Reading a designed interface: a minibinder on a tail assembly chaperone

The target is a tail assembly chaperone from Lactobacillaceae, possibly one domain of the full protein. Proteins of this class help build the tails of bacteriophages. The structures and binding effects described here are all computed predictions; none has been measured in an experiment.

Target sequence: MLKLDLRNKDGKVEHFQETFVPALKLIEGLKLTPENFPDLDESDWMEKNAEFMASCFEDKSVTKQRILDGVAAWDFNKVFNTFNQQLFGIDPKKVAASESAEKKH

The binder is a 72-residue minibinder, and this is the design from which the substitutions begin.

Starting design: SENRREFIEELKEEVRALLEVARAQNMDPDLIRKLEDLLRELEDNEDDPNIAFHGTQRIIHLAVVVVAEMAQ

Predicted starting complex, target first:
């Protein structure tokens, strides 16, 4: 399940969810690498990552521009990192905690 | 900036978590080396504005491999 919270022009936070994401998006996400796009600068990456996030929602109101307008500048990298963890179903800290719980410290 | 540094510290914690699992399960040495290299890259480049974007992309690739190895 994908979750994305976007501030609207009135300053209120709107909550978006996506319960079905095609497996093709996992492939597309894994191809977004510096090796595949060596010439992109910071602003290019922000736009590309926002476009990718928008492409994962069937809700057409979730657009690249809506994400760029609705996520605080200082949160963008964290929002994208959380988005990836949701998309791939992986939380590194929970994975590590599960390993520790299975084995005695 | 302060927010960039805070996010980079969070990425380092996530890489360290993946390393802990990979080492505890004696996973592929190349995977462990890639995780170690990513952690070093994050430590050495905290002032590079691109490091947060590069780190975010690299960590998910390695996380997918770690979880796949755990499922075996």
């Amino acid at each position: 399940m994908l979750k994305l919270d976007l501030r609207n022009k009135d300053g209120k936070v709107e909550h978006f969810q996506e319960t079905f994401v095609p497996a093709l998006k996992l492939i597309e996400g894994l191809k977004l690498t510096p090796e595949n796009f060596p010439d992109l600068d910071e602003s290019d990456w922000m736009e590309k990552n926002a476009e990718f996030m928008a492409s994962c929602f069937e809700d057409k109101s979730v657009t690249k521009q809506r994400i760029l307008d609705g996520v605080a500048a200082w949160d963008f990298n964290k929002v994208f990192n959380t988005f990836n963890q949701q998309l791939f179903g992986i939380d590194p800290k929970k994975v590590a905690a599960s390993e520790s719980a299975e084995k005695k410290h | 900036s302060e927010n960039r540094r805070e996010f980079i510290e969070e990425l380092k914690e996530e890489v360290r978590a993946l390393l802990e699992v990979a080492r505890a399960q004696n996973m592929d040495p190349d995977l462990i080396r890639k995780l170690e290299d990513l952690l070093r890259e994050l430590e050495d480049n905290e002032d590079d504005p691109n490091i947060a974007f590069h780190g975010t992309q690299r960590i998910i690739h390695l996380a997918v491999v770690v979880v796949a190895e755990m499922a075996q």

In the modelled complex, two binder helices do the work. On helix 1, F7 lies against the target's N77, K78 and N81, while E10 and E13 form salt bridges with the target's K78 and K93. E14 hydrogen-bonds to the target's N81 and Q85 and touches P92, which A17 and L18 also meet. V21 rests on V95, A96 and E99. On helix 3, F53 sits among the target's E42, W45, M46, F76 and N77. Q57 reaches L32 and N49, R58 pairs with E35, H61 meets L30 and T33, and I60, V64 and V67 cover F88 and I90. Each candidate below is compared with the reference, meaning the best design so far, which at first is this one.

Q: I would be grateful to learn whether the N3W/H54D variant is expected to keep, gain or lose binding to the target.

A: It is likely to keep it, with predicted binding about the same, so the reference stays as it is. On helix 1, W3 still rests on the target's W74, as N3 does. On helix 3, H54 touches the target's P34, and D54 retains only a trace of that contact. The salt bridge from the binder's E10 to the target's K78 also disappears from the model. The larger aromatic surface at position 3 may offset these losses, but the pair does not separate the two effects.

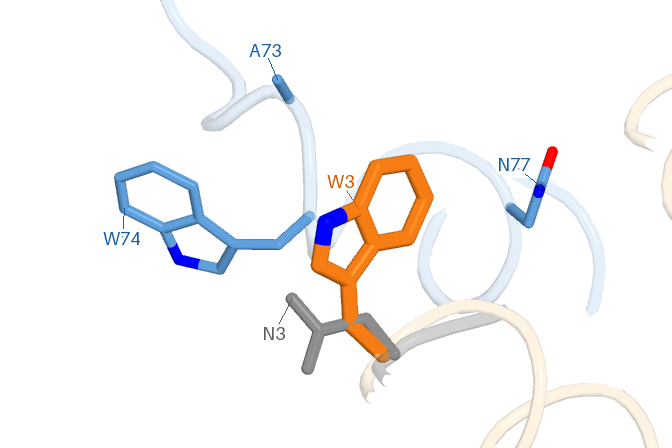
Close-up of N3W near the target's A73, W74 and N77, with the old side chain in gray, the new one in orange and the target's residues in blue. Each close-up shows one of several predicted models, with close polar atoms joined by dashes; only those that persist from model to model count as bonds in the text.

Q: Would you expect E13D/E14Y to loosen this binder's hold on the target?

A: Yes, it is predicted to loosen it greatly, and the reference is kept. In the reference, E13 forms a salt bridge with the target's K93, while E14 hydrogen-bonds to N81 and Q85 and touches P92. The candidate's modelled placement is too uncertain for its new contacts to be read. D13 keeps the negative charge on a shorter side chain, whereas Y14 gives its charge up. That lost charge may matter, though the shared result cannot assign blame.

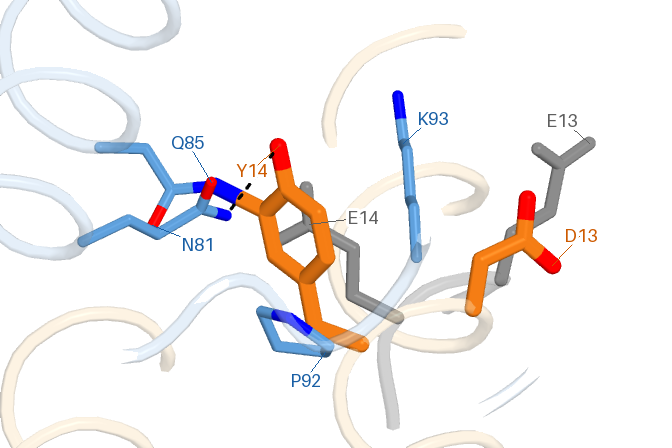
Close-up of E14Y and E13D, with the target's N81, Q85, P92 and K93.

Q: Does the E14Q/A17Q variant represent an improvement in binding to the target?

A: No, the prediction is a large regression, and the reference stands. Q14 still touches the target's P92 but no longer hydrogen-bonds to N81 and Q85. A17, which meets only P92, becomes a longer Q17 that also reaches K93 and A96 and hydrogen-bonds to the backbone of K93. Even so, the neighbouring E13 loses its salt bridge with K93. Extra contacts at position 17 evidently do not rescue the candidate. The likely cost is the loss of E14's charge and polar contacts, although A17Q may contribute.

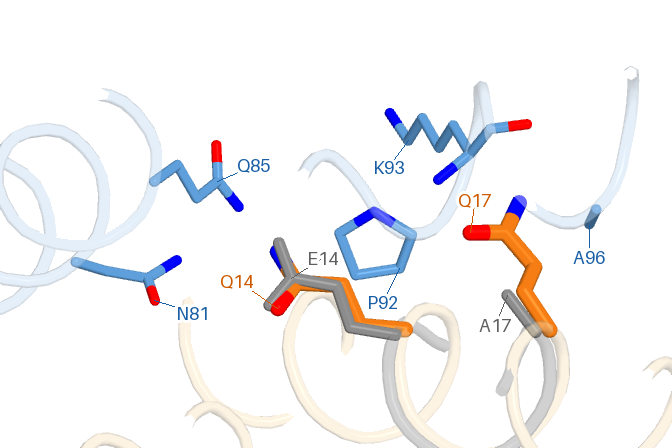
Close-up of E14Q and A17Q, with the target's N81, Q85, P92, K93 and A96.

Q: Does E14A/F53Y render the binder less effective at binding the target?

A: Yes, far less effective by prediction, so the reference is unchanged. A14 is too short and apolar to replace E14's hydrogen bonds to the target's N81 and Q85. On helix 3, F53 sits among E42, W45, M46, F76 and N77, and Y53 adds a polar hydroxyl to that ring. The model gives no dependable placement for this candidate, so what either new side chain touches is unknown, as is each one's share of the loss.

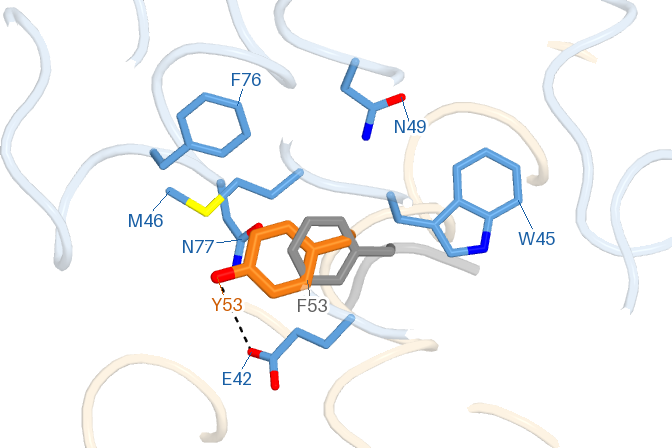
Close-up of F53Y, with the target's E42, W45, M46, N49, F76 and N77.

Q: What does Q57L/V67I do to binding?

A: It is predicted to weaken binding greatly, and the reference remains. Q57, on helix 3, touches the target's L32 and hydrogen-bonds to N49; L57 keeps L32 but cannot make a side-chain hydrogen bond. I67 holds V67's contact with I90 and adds V95. Elsewhere P49 gains E42 and H54 gains W45, while T56 loses F80 and V64 loses F88. The missing polar contact with N49 is a plausible part of the cost, but V67I is not cleared.

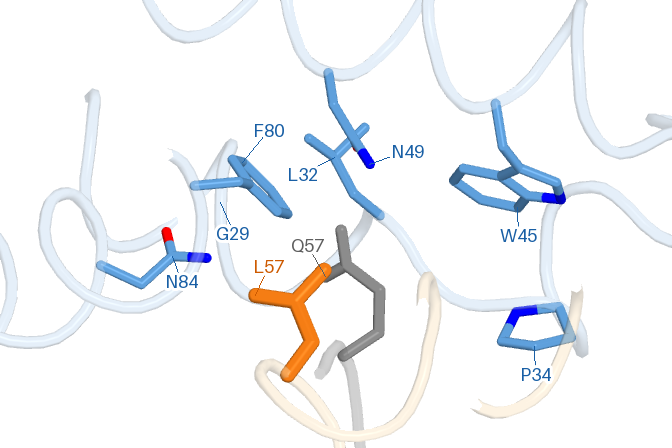
Close-up of Q57L, with the target's G29, L32, P34, W45, N49, F80 and N84.

Q: I would be grateful to learn whether the F53S/H61W variant is expected to keep, gain or lose binding to the target.

A: It is likely to lose binding, and the reference is retained. F53 covers the target's E42, W45, M46, F76 and N77, whereas S53 touches only W45 and hydrogen-bonds to E42. H61 rests on L30 and T33 and hydrogen-bonds to the backbone of L30; W61 keeps only the contact with L30. Q57 does gain F80. Serine is small and polar, so it probably leaves the apolar surface around W45 and M46 poorly covered, though H61W may also cost something.

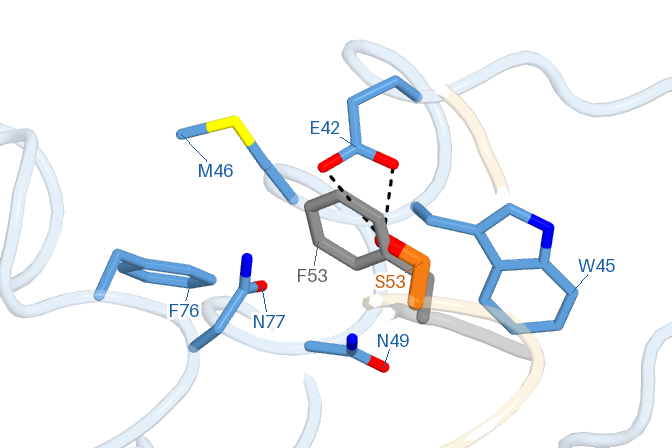
Close-up of F53S, with the target's E42, W45, M46, N49, F76 and N77.

Q: Would you expect F53I/Q57W to loosen this binder's hold on the target?

A: No, it is predicted to tighten it, and this candidate becomes the new reference. I53 keeps E42 and W45 but gives up F53's contacts with M46, F76 and N77. W57 keeps L32 and the hydrogen bond to N49, and adds the target's G29, W45, F52, F80 and N84. H54 also gains W45, and H61's hydrogen bond moves from the backbone of L30 to that of G29. The broad aromatic surface of W57 probably outweighs what position 53 gives up, but the two substitutions are not tested apart.

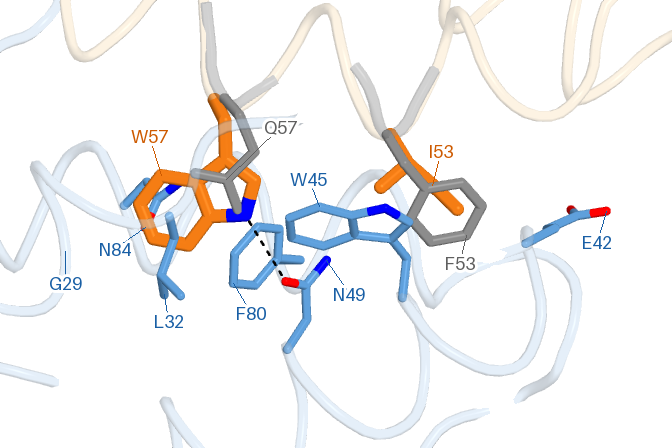
Close-up of Q57W and F53I, with the target's G29, L32, E42, W45, N49, F80 and N84.

Q: Does the E20F/V21H variant represent an improvement in binding to the target?

A: No, a regression is predicted, and the reference with I53 and W57 is kept. On helix 1, E20 makes only slight contact with the target's A96, and F20 finds no lasting partner. V21 meets V95, A96 and E99; H21 keeps the first two and loses E99. A17 also loses P92 and Q25 loses E99, while E14 gains K93. Histidine is more polar than valine, so it may suit the apolar V95 and A96 less well, but the pair leaves the cause open.

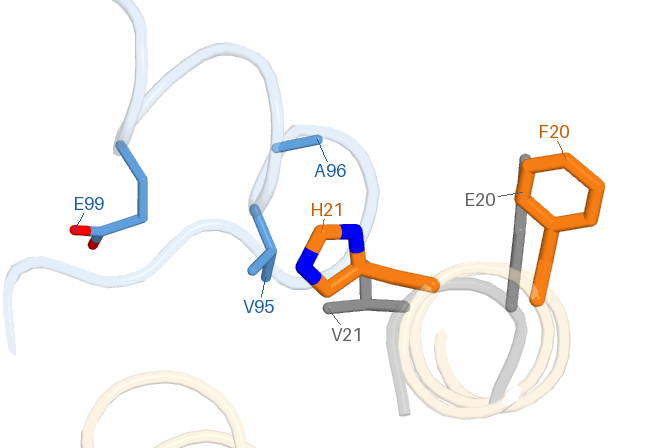
Close-up of V21H and E20F, with the target's V95, A96 and E99.

Q: Does E14H/H54M render the binder less effective at binding the target?

A: Yes, much less effective by prediction, and the reference does not change. H14 touches the target's P92 and K93 but loses E14's hydrogen bonds to N81 and Q85. M54 holds the same two residues as H54, P34 and W45. N50 gains E42 and W57 gains F88, while A17 loses P92. Since contacts at position 54 survive, the lost negative charge and hydrogen bonds at position 14 look the likelier cause, without being proved so.

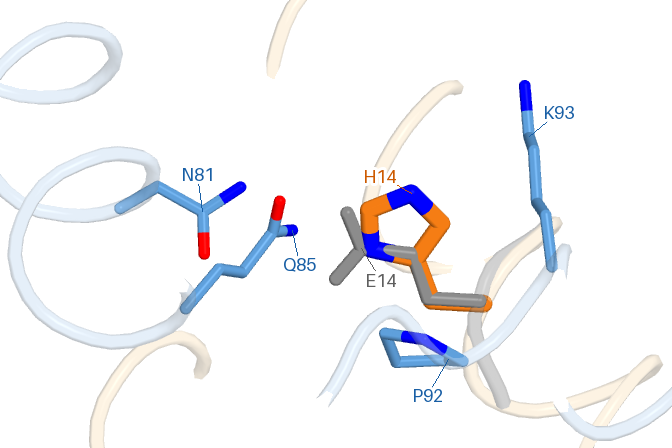
Close-up of E14H, with the target's N81, Q85, P92 and K93.

Q: What does L18M/W57Y do to binding?

A: It is predicted to weaken binding greatly, so the reference holds. M18 still touches the target's P92, as L18 does. W57 loses its whole set of contacts, namely G29, L32, W45, F52, F80, N84 and the hydrogen bond to N49, and Y57 meets T33 and P34 instead. A17 loses P92 and V64 loses F88, while E14 gains K93. Tyrosine is aromatic too, but smaller than tryptophan, which probably explains much of the loss; L18M may add to it.

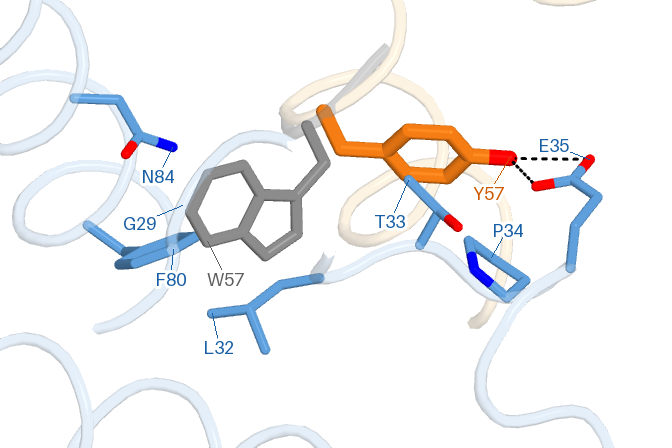
Close-up of W57Y, with the target's G29, L32, T33, P34, E35, F80 and N84.

Q: I would be grateful to learn whether the H54Q/R58M variant is expected to keep, gain or lose binding to the target.

A: It is likely to lose binding, and the reference stays. Q54 keeps H54's contacts with the target's P34 and W45. R58 forms a salt bridge with E35, but M58 has no charge and settles on nothing. H61's hydrogen bond shifts from the backbone of G29 to that of L30. The missing salt bridge is the clearest change, and so the likelier reason.

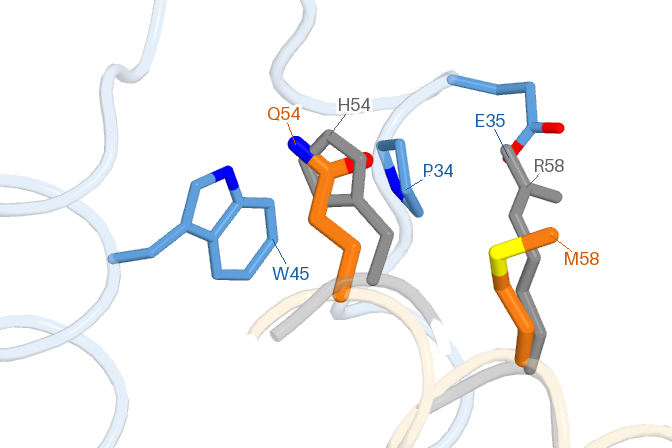
Close-up of H54Q and R58M, with the target's P34, E35 and W45.

Q: Would you expect N3H/L18H to loosen this binder's hold on the target?

A: Yes, it is predicted to loosen it greatly, and the reference is kept. H3 still rests on the target's W74. L18 touches P92, whereas H18 moves to V95. E13 loses its salt bridge with K93, E14 and A17 lose P92, and the binder's E20 comes close to the target's E99, which carries the same negative charge. Polar histidine is probably a poorer match than leucine for this largely apolar patch, though N3H is part of the same test.

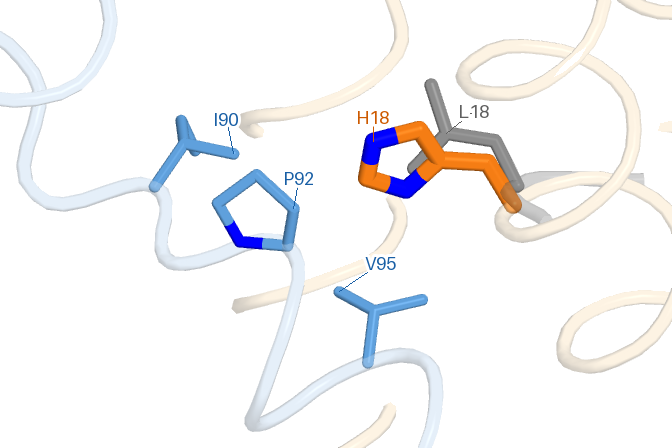
Close-up of L18H, with the target's I90, P92 and V95.

Q: Does the F7H/I60F variant represent an improvement in binding to the target?

A: No, a regression is predicted, and the reference is unchanged. F7 covers the target's N77, K78 and N81, but H7 keeps only N77. F60 retains I60's contacts with N84 and F88 and adds Q85 and P92. Meanwhile E10 loses its salt bridge with K78, E14 its hydrogen bond to Q85, and A17 its contact with P92. The smaller, more polar ring at position 7 may account for the loss, but I60F could also disturb the fit.

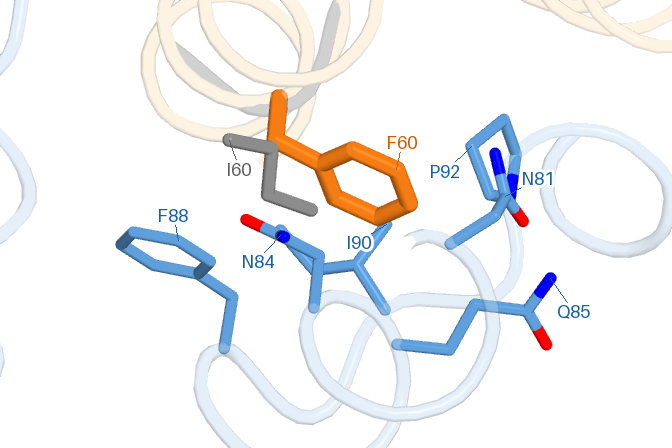
Close-up of I60F, with the target's N81, N84, Q85, F88, I90 and P92.

Q: Does Q25H/T56I render the binder less effective at binding the target?

A: No, it is predicted to be more effective, and this candidate becomes the reference. On helix 1, H25 keeps Q25's contact with the target's E99 and adds a hydrogen bond to it. On helix 3, T56 touches F80 and N81; I56 holds both and gains N77. In exchange, V21 loses E99 and I60 loses N84. The larger apolar side chain at 56 and the added polar contact at 25 both fit the gain, but their shares are unknown.

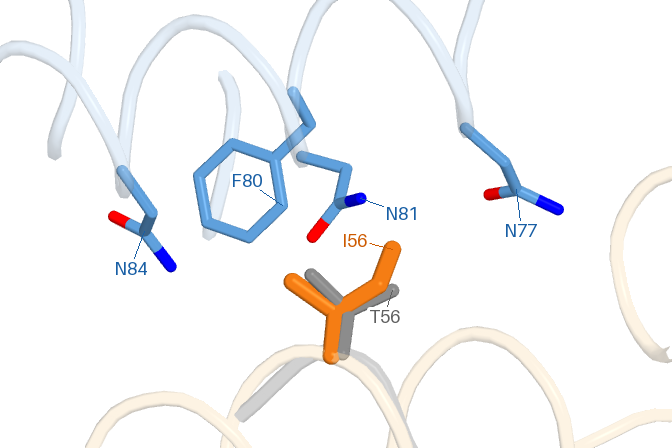
Close-up of T56I, with the target's N77, F80, N81 and N84.

Q: What does R58Y/V64W do to binding?

A: It is predicted to weaken binding greatly, so the reference, now with H25 and I56, stays. R58 touches the target's P34 and forms a salt bridge with E35; Y58 keeps P34 but offers E35 only a hydrogen bond and close contact. W64 retains V64's partners F88 and I90 and adds L26. W57 loses W45, A17 loses P92, and E20 loses a hydrogen bond to S100. Losing the positive charge opposite E35 is a likely cost, and the much bulkier W64 may be another.

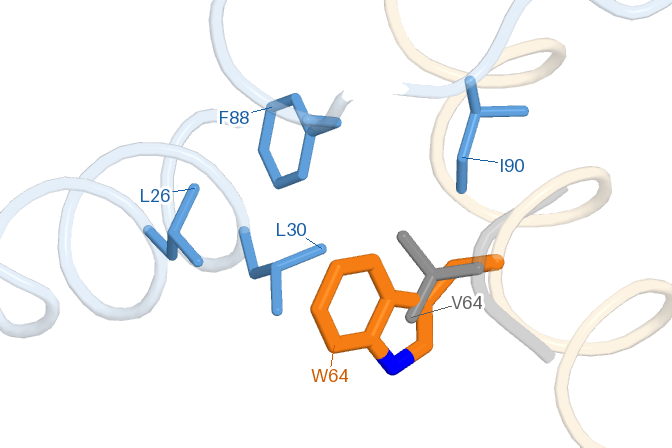
Close-up of V64W, with the target's L26, L30, F88 and I90.

Q: I would be grateful to learn whether the L11I/E14F variant is expected to keep, gain or lose binding to the target.

A: It is likely to lose a great deal of binding, and the reference remains. Position 11 has only marginal contact with the target's N81 before and after. F14 gains I90 and V95 and keeps P92, but loses K93 and the hydrogen bonds to N81 and Q85. A17 and L18 both leave P92, for E99 and V95 respectively. More apolar contact at position 14 does not seem to make up for the lost charge and hydrogen bonds, though L11I is not excluded.

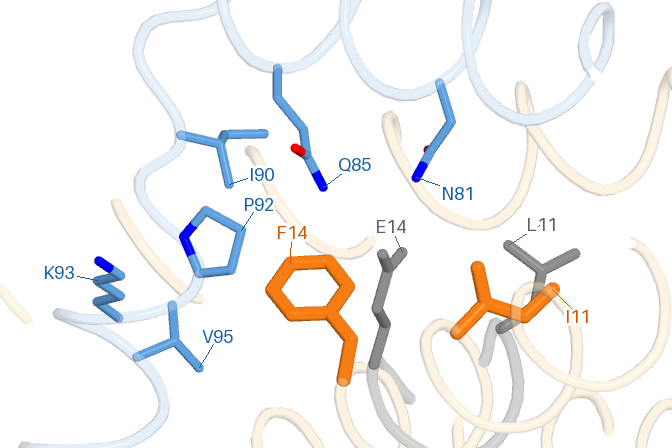
Close-up of E14F and L11I, with the target's N81, Q85, I90, P92, K93 and V95.

Q: Would you expect E13P/L18Y to loosen this binder's hold on the target?

A: Yes, it is predicted to loosen it greatly, and the reference is kept. P13 has no charge to pair with the target's K93 and finds no steady partner. Y18 keeps L18's contact with P92 and adds I90 and V95. N3 gains W74, while A17 loses P92 and E20 lies near the like-charged E99. Proline is also known to fit poorly within a helix, so E13P is the likelier culprit, but L18Y cannot be ruled out.

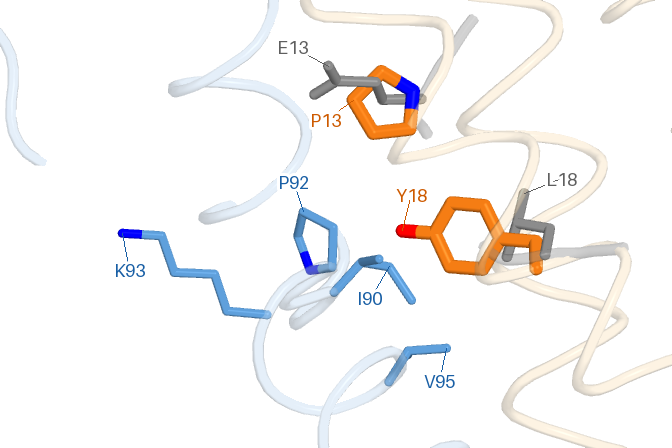
Close-up of L18Y and E13P, with the target's I90, P92, K93 and V95.

Q: Does the E10K/R58K variant represent an improvement in binding to the target?

A: No, a regression is predicted, and the reference stands. E10 forms a salt bridge with the target's K78; K10 reverses the charge and is left with a faint contact to N81. K58 keeps R58's positive charge, yet it holds neither P34 nor E35. W57 loses W45, and H61 loses its hydrogen bond to the backbone of G29, while N50 gains E42 and V67 gains V95. Two lost salt bridges probably explain the result, in unknown proportion.

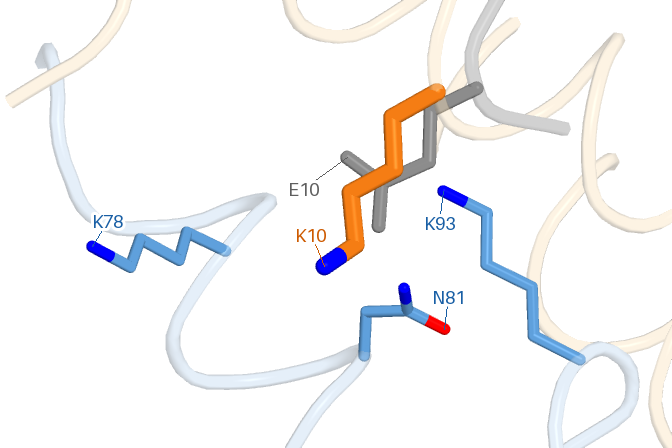
Close-up of E10K, with the target's K78, N81 and K93.

Q: Does E46P/M70L render the binder less effective at binding the target?

A: No, it is predicted to be more effective, and this candidate becomes the reference. Position 46 lies in a binder loop and has no steady contact with the target before or after. Near the end of helix 3, M70 touches the target's V95, while L70 touches E99 instead. N3 gains W74, V21 gains E99 and I53 gains M46; A17 loses P92 and E20 loses its hydrogen bond to S100. These modest exchanges do not clearly explain the gain, nor show which substitution brings it.

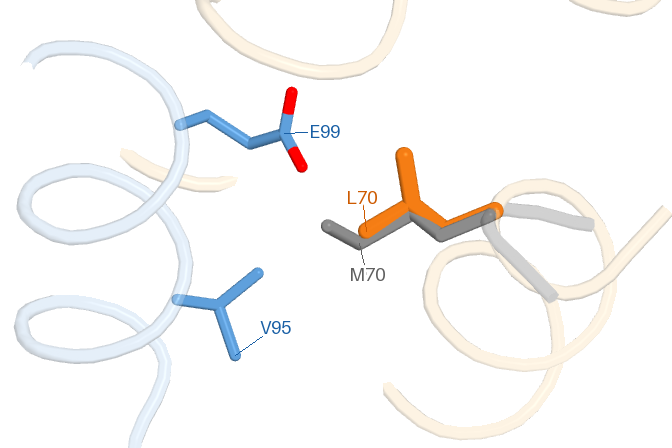
Close-up of M70L, with the target's V95 and E99.

That candidate is the best design overall, with predicted binding far better than the starting design's. It carries Q25H, E46P, F53I, T56I, Q57W and M70L.

Final design: SENRREFIEELKEEVRALLEVARAHNMDPDLIRKLEDLLRELEDNPDDPNIAIHGIWRIIHLAVVVVAELAQ

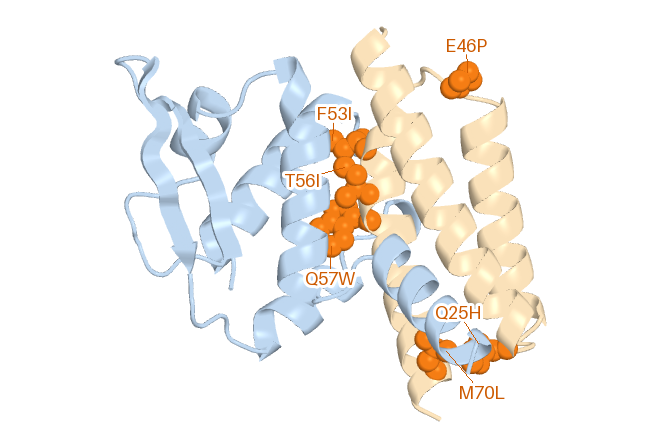
The whole final complex, with the target in pale blue, the binder in pale orange and the side chains that differ from the start as orange spheres.

What does this target want from a binder? On helix 1, the predictions favor acidic side chains facing its lysines, with E10 toward K78 and E13 toward K93. They favor glutamate at position 14 most consistently: tyrosine, glutamine, alanine, histidine and phenylalanine all come out far worse there, though always alongside a second substitution. Leucine at 18 is also the safest choice, since methionine, histidine and tyrosine all appear in much weaker candidates, again never alone.

On helix 3, the predictions favor a large aromatic at position 57, specifically tryptophan, which spans the target's L32, W45, F52 and F80 while still reaching N49. Leucine and tyrosine there accompany large losses. Next to it, apolar isoleucine suits positions 53 and 56, and arginine suits 58, where it pairs with E35. Methionine, tyrosine and lysine at 58 all lose that salt bridge, so positive charge alone does not seem to be enough.

The things to avoid are uncharged side chains at 13 and 14, a reversed charge at 10, and a small polar residue at 53. New contacts are no guarantee either, as several candidates gain some and still weaken. Other positions stay open: 3 and 54 tolerate change in one pairing but not in others, and the benefits seen with H25, P46 and L70 still need testing one substitution at a time.